Side-chain swaps in a minibinder against a PIN family toxin

The target was the PIN family toxin component of a toxin-antitoxin system from the Microgenomates group.

Target sequence: MARNKTRVVLDTNVLVSAIVFGGTPKEVLNLILKEEFIGVTSISLMAELSEVVHKKFSFKKPDLEYLEEQINIDFEVVKPRNSVRSARDDDDNRVLEAAITGECDYIITGDEDLLVLKKYKNIRILTPKEFLSSIVKL

Starting binder sequence: MISKKTKKQLESAKKYLKGFESLEDMFSPPGNLLLALYGDVFSEEQFEELRKVAEEVAEKIKEKEKKQ

The predicted pose of the binder on its target:
């Protein structure tokens, strides 16, 4: 498996922010949409995304179907091999599982429970702003 | 050169646009998810192509609503 590109997982709130509000989260998403980085997700993370945008932002079925189709086009969808229980919140554990299974270099999140770890098995945990700063070299 | 992924993004976008059945849904923000995702990603030429599809769909919806 050739791994020349950086591999990242975005937590659900970062994806929701990118899609609904734009801003720094969308700048990170754009790197994936433009194939500069490989975005990783999982079935459970996709399901969480769909639930949030439907319930909180009133996305209708055609929008949810299009979003799911685009995620499948733009992201590598993994099936976690091992359960992770390193975080107290199961949703955070789903992010860690996807990152491990997808051999990610970064987890992009705003969640303090994840950020406090700083690193998980050599996977750096950063906010969208921190991530963008870290890839803008000198 | 247009990547295989970019071709899939464009074909999927056309399918999404062609599926609208009401002008309200088509123009409700942020309900145009195509713009939210790719508004700052697709090229001008790619957007012009999609805009023409959207206009054709909108005209078909307008014609259908007048006949009802």
């Amino acid at each position: 498996m050739a791994r020349n590109k950086t591999r990242v997982v975005l937590d659900t709130n970062v994806l929701v922010s990118a899609i609904v509000f734009g801003g720094t989260p969308k700048e990170v998403l754009n790197l994936i949409l433009k194939e500069e980085f490989i975005g990783v997700t999982s079935i459970s993370l996709m399901a969480e995304l769909s639930e949030v945008v439907h319930k909180k932002f009133s996305f209708k079925k055609p929008d949810l179907e299009y979003l799911e189709e685009q995620i499948n086009i733009d992201f590598e969808v993994v099936k976690p091999r091992n359960s992770v229980r390193s975080a107290r919140d199961d949703d955070d554990n789903r992010v860690l599982e996807a990152a491990i299974t997808g051999e990610c270099d970064y987890i992009i999140t705003g969640d303090e429970d994840l950020l406090v770890l700083k690193k998980y098995k050599n996977i750096r945990i950063l906010t969208p702003k921190e991530f963008l700063s870290s890839i803008v070299k000198l | 050169m247009i990547s295989k992924k970019t071709k899939k993004q464009l074909e999927s976008a056309k399918k999404y646009l062609k599926g609208f059945e009401s002008l309200e849904d088509m123009f409700s923000p942020p309900g145009n998810l195509l713009l939210a995702l790719y508004g700052d990603v697709f090229s001008e030429e790619q957007f012009e192509e999609l805009r023409k599809v959207a206009e054709e769909v909108a005209e078909k919806i307008k014609e259908k609503e007048k006949k009802q």

All structures and binding outcomes described here were computational predictions, and none was measured.

The first round swapped L to W at position 33 and L to I at position 34 of the starting binder, the initial reference. Binder L33 had rested against target F59, D63, Y66 and L67, while L34 only grazed Y66. The pair was computed to be unfavorable. W33 lay against target V20, F57 and F59, and I34 took over F59, D63 and Y66. The bulky indole may have shifted the binder, since hydrogen bonds from its Q9 and S12 were lost.

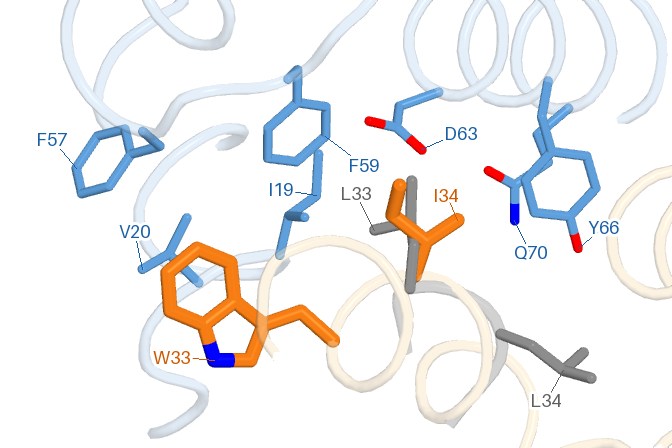
L to W at position 33 and L to I at position 34, with old side chains gray, new ones orange, and target residues including F57, F59 and Y66 blue. Each close-up shows one of several predicted models, with close polar atoms joined by dashes; the discussion ignores those that don't recur across predictions.

Round two changed L to M at position 37 and D to S at position 40. Binder L37 had touched target Q70 and hydrogen-bonded through its backbone to K26; D40 had a salt bridge to K26 and a hydrogen bond to N30. The computed effect was neutral. Methionine reproduced the leucine's contacts and serine kept the bond to N30, suggesting that the salt bridge was dispensable.

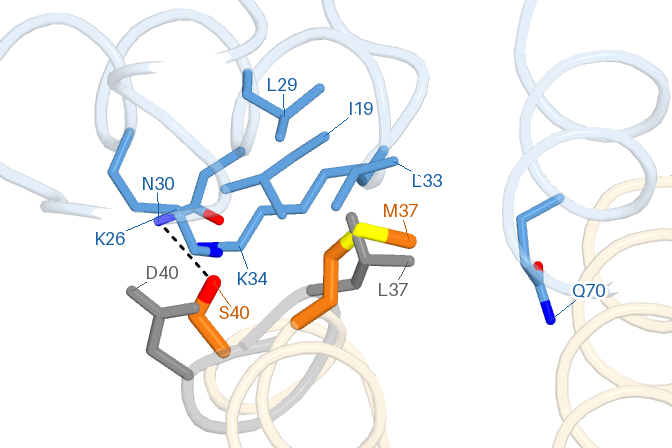
L to M at position 37 and D to S at position 40, beside target K26, N30 and Q70.

Next came L to Y at position 33 and L to F at position 37, replacing the leucines by target F59 and Q70, respectively. This was computed to make little difference. Y33 met target V20 and F59, F37 added target I19, L29 and L33, and binder L34 filled part of the vacated site. Hydrogen bonds lost near the binder's N-terminus may have offset the added packing.

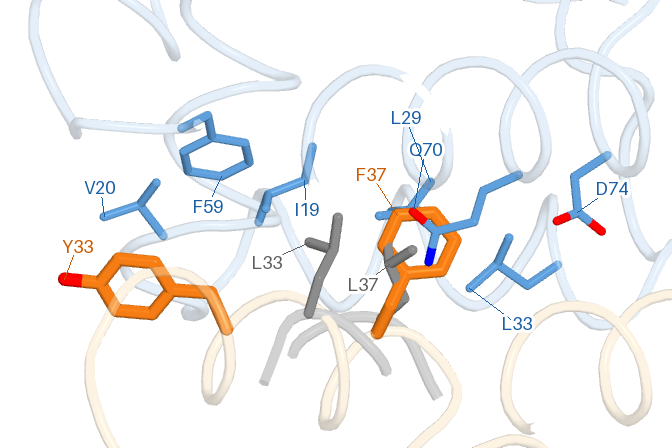
L to Y at position 33 and L to F at position 37, among target I19, V20, L29, L33 and F59.

Round four swapped Y to V at position 16 and L to I at position 33. Binder Y16 had hydrogen-bonded to target D63 and leaned on Y66, both also touched by binder L33. The result was computed to be unfavorable. V16 kept Y66 but lacked a hydroxyl for D63, and I33 did not reach target L67. Either loss could have mattered.

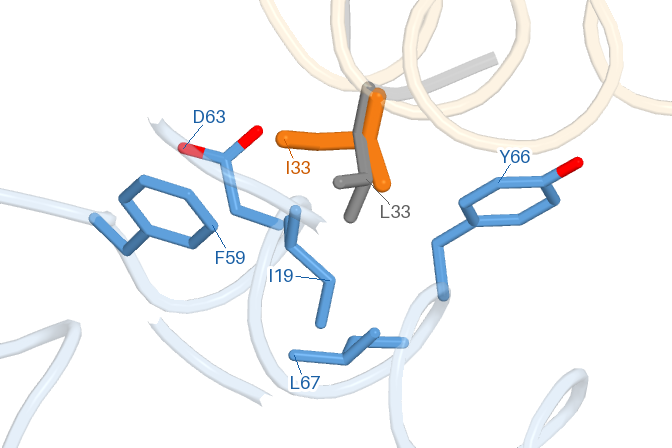
L to I at position 33, near target F59, D63, Y66 and L67.

In round five, L to R at position 33 accompanied L to Y at position 34. The former leucine had occupied the patch around target F59 and L67, and the latter had skimmed Y66. These swaps were computed to be strongly unfavorable. Neither new residue held a lasting contact, plausibly because a charged arginine was poorly suited to so hydrophobic a surface.

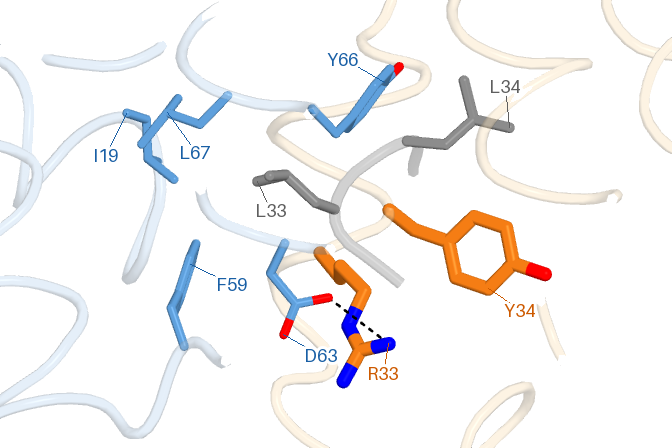
L to R at position 33 and L to Y at position 34, with target F59, Y66 and L67.

Round six introduced D to F at position 40 and V to A at position 41, in a binder loop. D40 had bonded to target K26 and N30, and V41 had covered target L33 and K34. The computed outcome was unfavorable. F40 spread over target N30, L33 and K34, while A41 fell out of contact and binder K5 lost its hold on E35 and D74. The ring apparently did not make up for these losses.

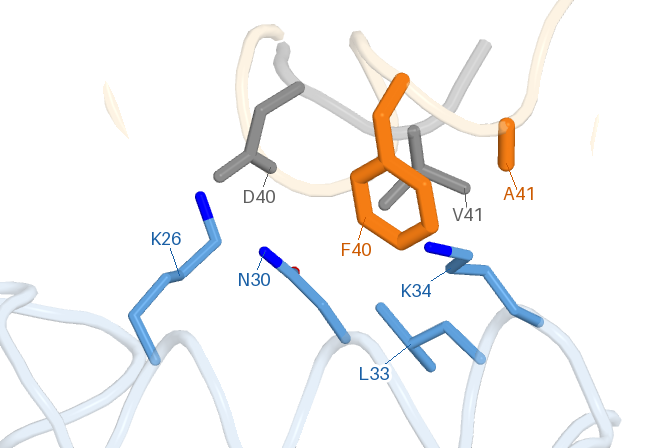
D to F at position 40 and V to A at position 41, by target K26, N30, L33 and K34.

The seventh round paired K to H at position 5 with V to L at position 41. K5, in the binder's first helix, had contacted target E35, I73 and D74, and V41 target L33 and K34. Together the swaps were computed to be unfavorable. H5 formed new hydrogen bonds and L41 added target N30, although binder S3 lost its bond to E35. The contacts did not readily explain the result.

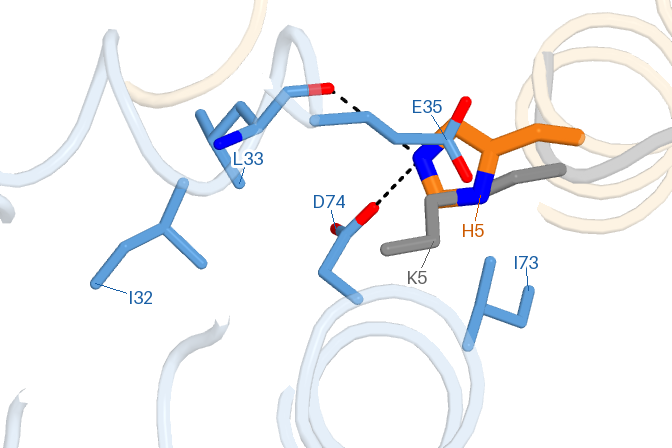
K to H at position 5, near target L33, E35, I73 and D74.

Round eight made A to D at position 36 and L to E at position 37, in the third helix. Binder A36 had brushed target I19 and K26, while L37 had engaged K26 and Q70. The change was computed to be highly unfavorable. The binder could no longer be placed reliably, so new contacts were unknown. Burying adjacent carboxylates near hydrophobic I19 would probably have been costly.

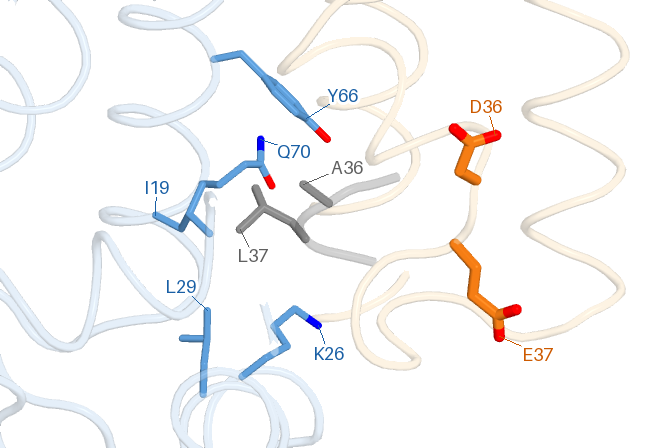
A to D at position 36 and L to E at position 37, overlaid on the reference pose near target I19, K26 and Q70.

Round nine swapped Q to R at position 9 and L to P at position 34. Binder Q9 had hydrogen-bonded to target D74 and the backbone of target L33; L34 had scarcely met Y66. The pair was computed to be favorable, and both swaps entered the reference. R9 kept the backbone bond and formed a salt bridge with D74, while P34 settled against Y66, as did binder A13. Charge pairing, closer packing or both may have helped.

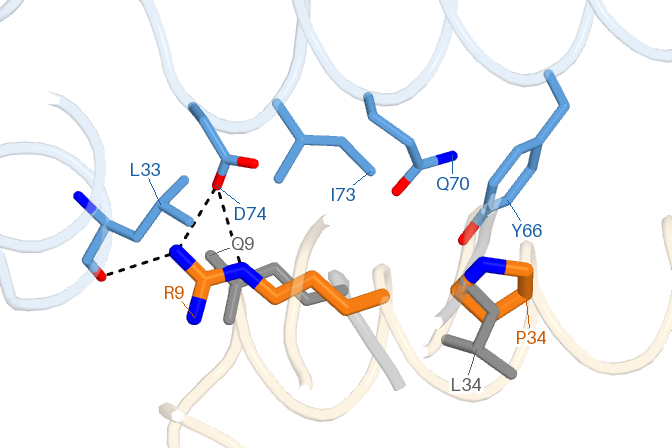
Q to R at position 9 and L to P at position 34, with target L33, Y66 and D74.

On this reference, round ten tried K to R at position 5 and V to A at position 57. Binder K5 had lain against target E35 and I73, whereas V57, in the fourth helix, had no persistent partner. The swaps were computed to be neutral. R5 added a salt bridge to E35 and a bond to the I73 backbone, and A57 remained unengaged. Competition from water may have limited the value of the new bonds.

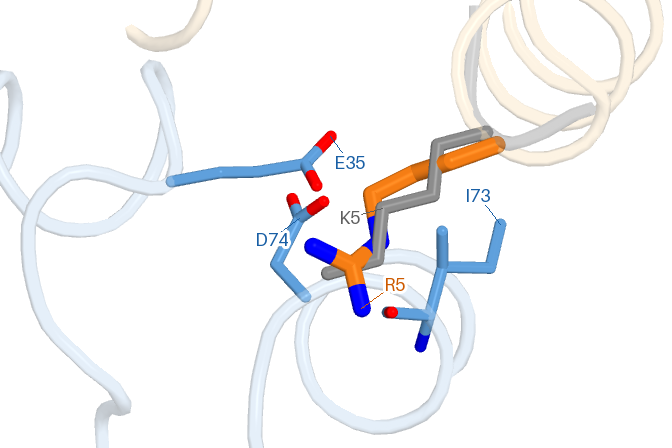
K to R at position 5, beside target E35, I73 and D74.

Round eleven combined K to M at position 15 with L to F at position 37. Binder K15 had formed a salt bridge with target E69, and L37 had contacted I19, K26 and Q70. The computed outcome was essentially unchanged. M15 lost the bridge, while F37 additionally reached target L33 and L67. The effects may have cancelled, or both may have been small.

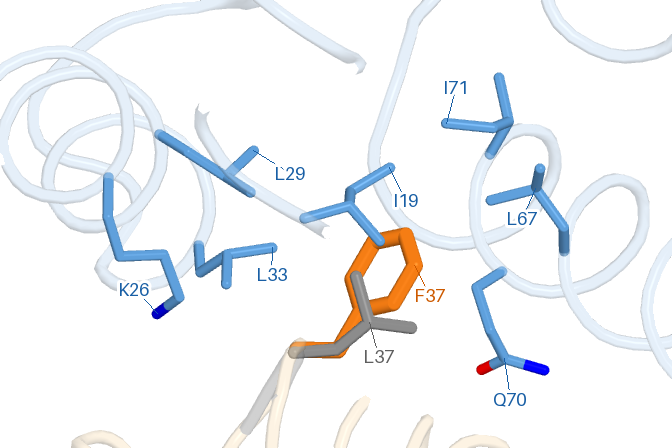
L to F at position 37, among target I19, L33, L67 and Q70.

K to P at position 5 and L to Y at position 37 followed in round twelve. The lysine had touched target E35 and I73, the leucine I19, K26 and Q70. This variant was computed to be markedly unfavorable. P5 lost contact, while Y37 sat against target I19, L29, L33 and Q70, much as phenylalanine had. Proline may have disturbed the first helix, or the tyrosine hydroxyl may have been costly to bury.

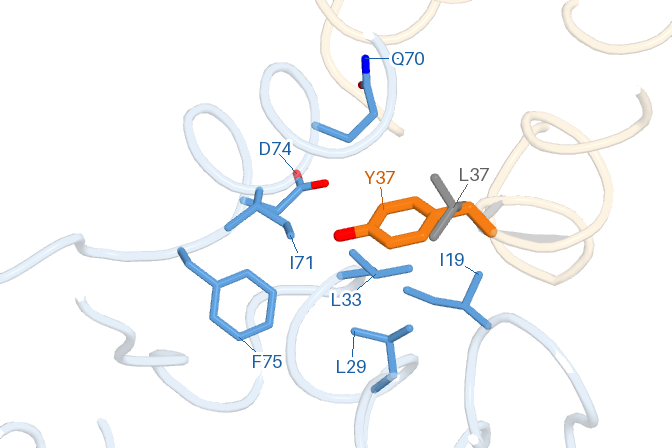
L to Y at position 37, among target I19, L29, L33 and Q70.

Round thirteen swapped K to Q at position 5, by target E35 and I73, and A to G at position 36, where alanine had lightly touched I19 and K26. The computed effect was strongly unfavorable. Q5 kept I73 and bonded to its backbone but lost E35, and G36 only grazed K26. Losing the positive charge near E35, or loosening the third helix with glycine, could have been responsible.

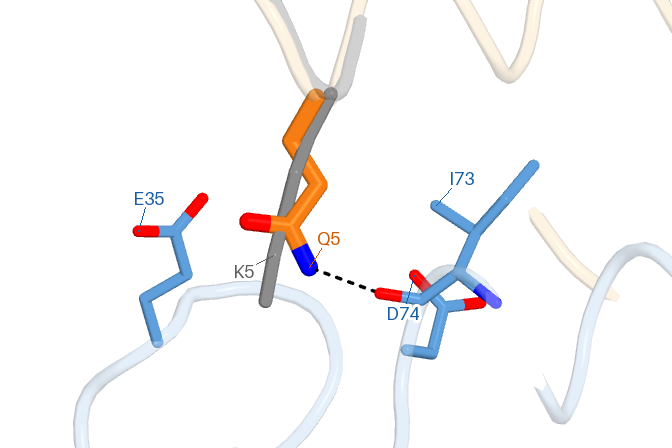
K to Q at position 5, with target E35, I73 and D74.

Round fourteen brought P to L at position 29 and A to I at position 36. Binder P29 had made no lasting contact, and A36 only marginal ones with target I19 and K26. The combination was computed to be favorable and became the reference. Binder L29 nestled against target V20, F57 and F59, while I36 pressed on I19 and hydrogen-bonded through its backbone to K26. The third helix probably benefited from covering more hydrophobic surface, though neither swap was tested alone.

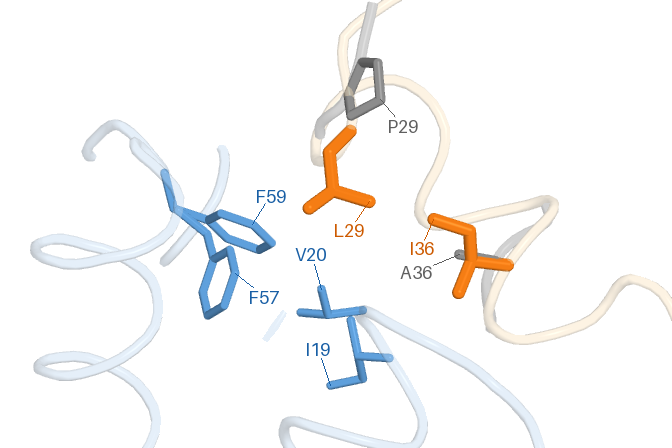
P to L at position 29 and A to I at position 36, with target I19, V20, F57 and F59.

In round fifteen the swaps were S to H at position 12 and P to Y at position 30. Binder S12 had hydrogen-bonded to target E69 and Q70, and P30 had rested on F59 and D63. They were computed to be unfavorable. H12 kept the Q70 bond and touched target Y66 and I73, but lost E69. Y30 took V20, F57 and F59 from binder L29, apparently displacing a useful neighbor.

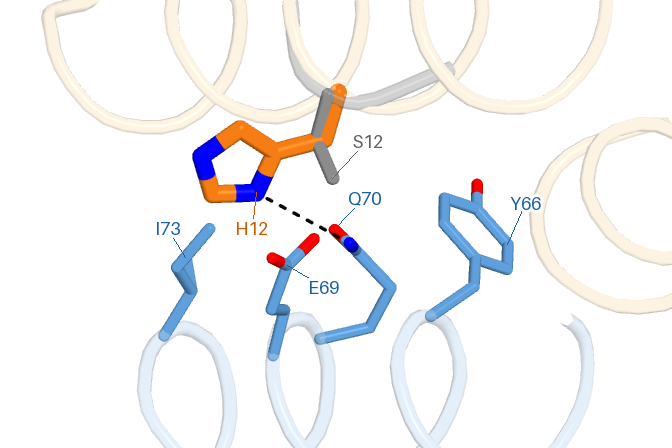
S to H at position 12, near target Y66, E69, Q70 and I73.

Round sixteen tried L to W at position 29 and I to Y at position 36. The leucine had covered target V20, F57 and F59, and the isoleucine had engaged I19 and K26. An unfavorable effect was computed. W29 retained V20 and F59 and bonded to the F57 backbone, but Y36 hardly reached I19 or K26. The larger rings probably fitted less closely than the aliphatic chains.

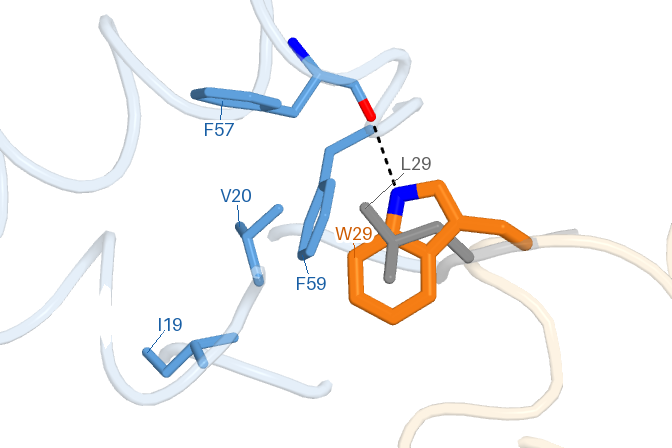
L to W at position 29, beside target V20, F57 and F59.

Round seventeen changed D to E at position 25 and L to Q at position 29. D25, in the binder's second helix, had a salt bridge to target K60, and binder L29 had lain on V20, F57 and F59. The pair was computed to be unfavorable. Neither replacement stayed in contact. Polar glutamine likely suited the hydrophobic patch poorly, and glutamate's extra length may have misplaced its charge.

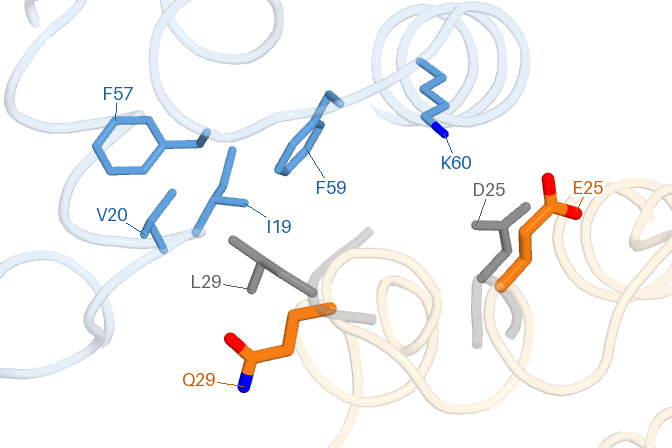
D to E at position 25 and L to Q at position 29, with target V20, F57, F59 and K60.

Round eighteen swapped K to R at position 5 and I to L at position 36. The lysine had touched target E35 and I73, the isoleucine I19 and K26. No appreciable change was computed. R5 added target D74 and a bond to the I73 backbone, while L36 barely reached I19 and K26. Binder L37 regained I19, perhaps compensating.

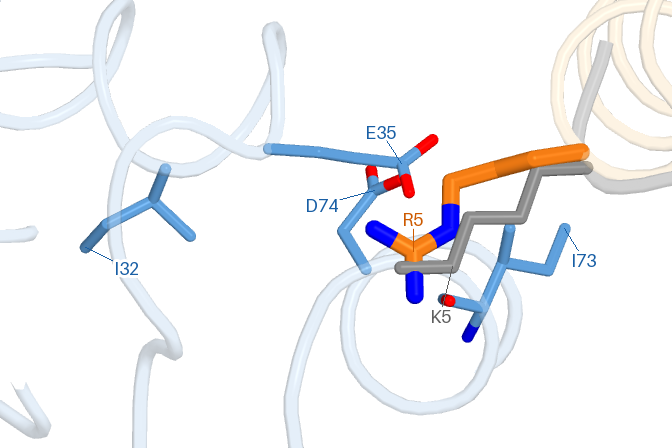
K to R at position 5, near target E35, I73 and D74.

The best design was therefore that of round fourteen, carrying Q to R at position 9, P to L at position 29, L to P at position 34 and A to I at position 36. It was computed to be far more favorable than the start, and its interface was predicted with confidence.

Final binder sequence: MISKKTKKRLESAKKYLKGFESLEDMFSLPGNLPLILYGDVFSEEQFEELRKVAEEVAEKIKEKEKKQ

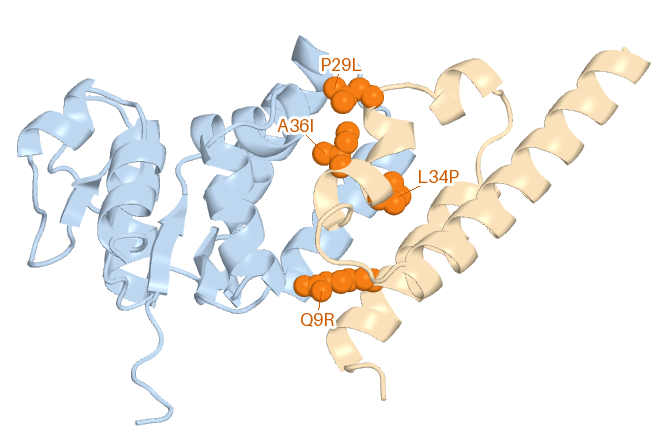
The final complex, with the target pale blue, the binder pale orange and the side chains that differ from the start as orange spheres.

Overall, the predictions favored a third helix presenting medium-sized hydrophobic side chains: leucine at position 29 for target V20, F57 and F59, leucine at 33 for F59 and Y66, and isoleucine at 36 for I19, where leucine also appeared tolerable. Prolines at 30 and 34 completed that face, and position 37 accepted leucine, methionine or phenylalanine. Nearby, binder Y38, which was never varied, bonded to target Q70 and D74, and V41 covered target L33 and K34.

Around this core, the predictions favored lysine or arginine at position 5 by target E35, arginine at 9 for D74, serine at 12 for E69 and Q70, tyrosine at 16 for D63 and Y66, and aspartate at 25 for K60. They disfavored designs with glutamine at 29, charges at 33, 36 or 37, proline at 5, glycine at 36, or large rings at 29, 30 or 36, and extra contacts alone did not ensure a predicted gain. Because every swap came with a partner, these preferences at single positions remained inferences.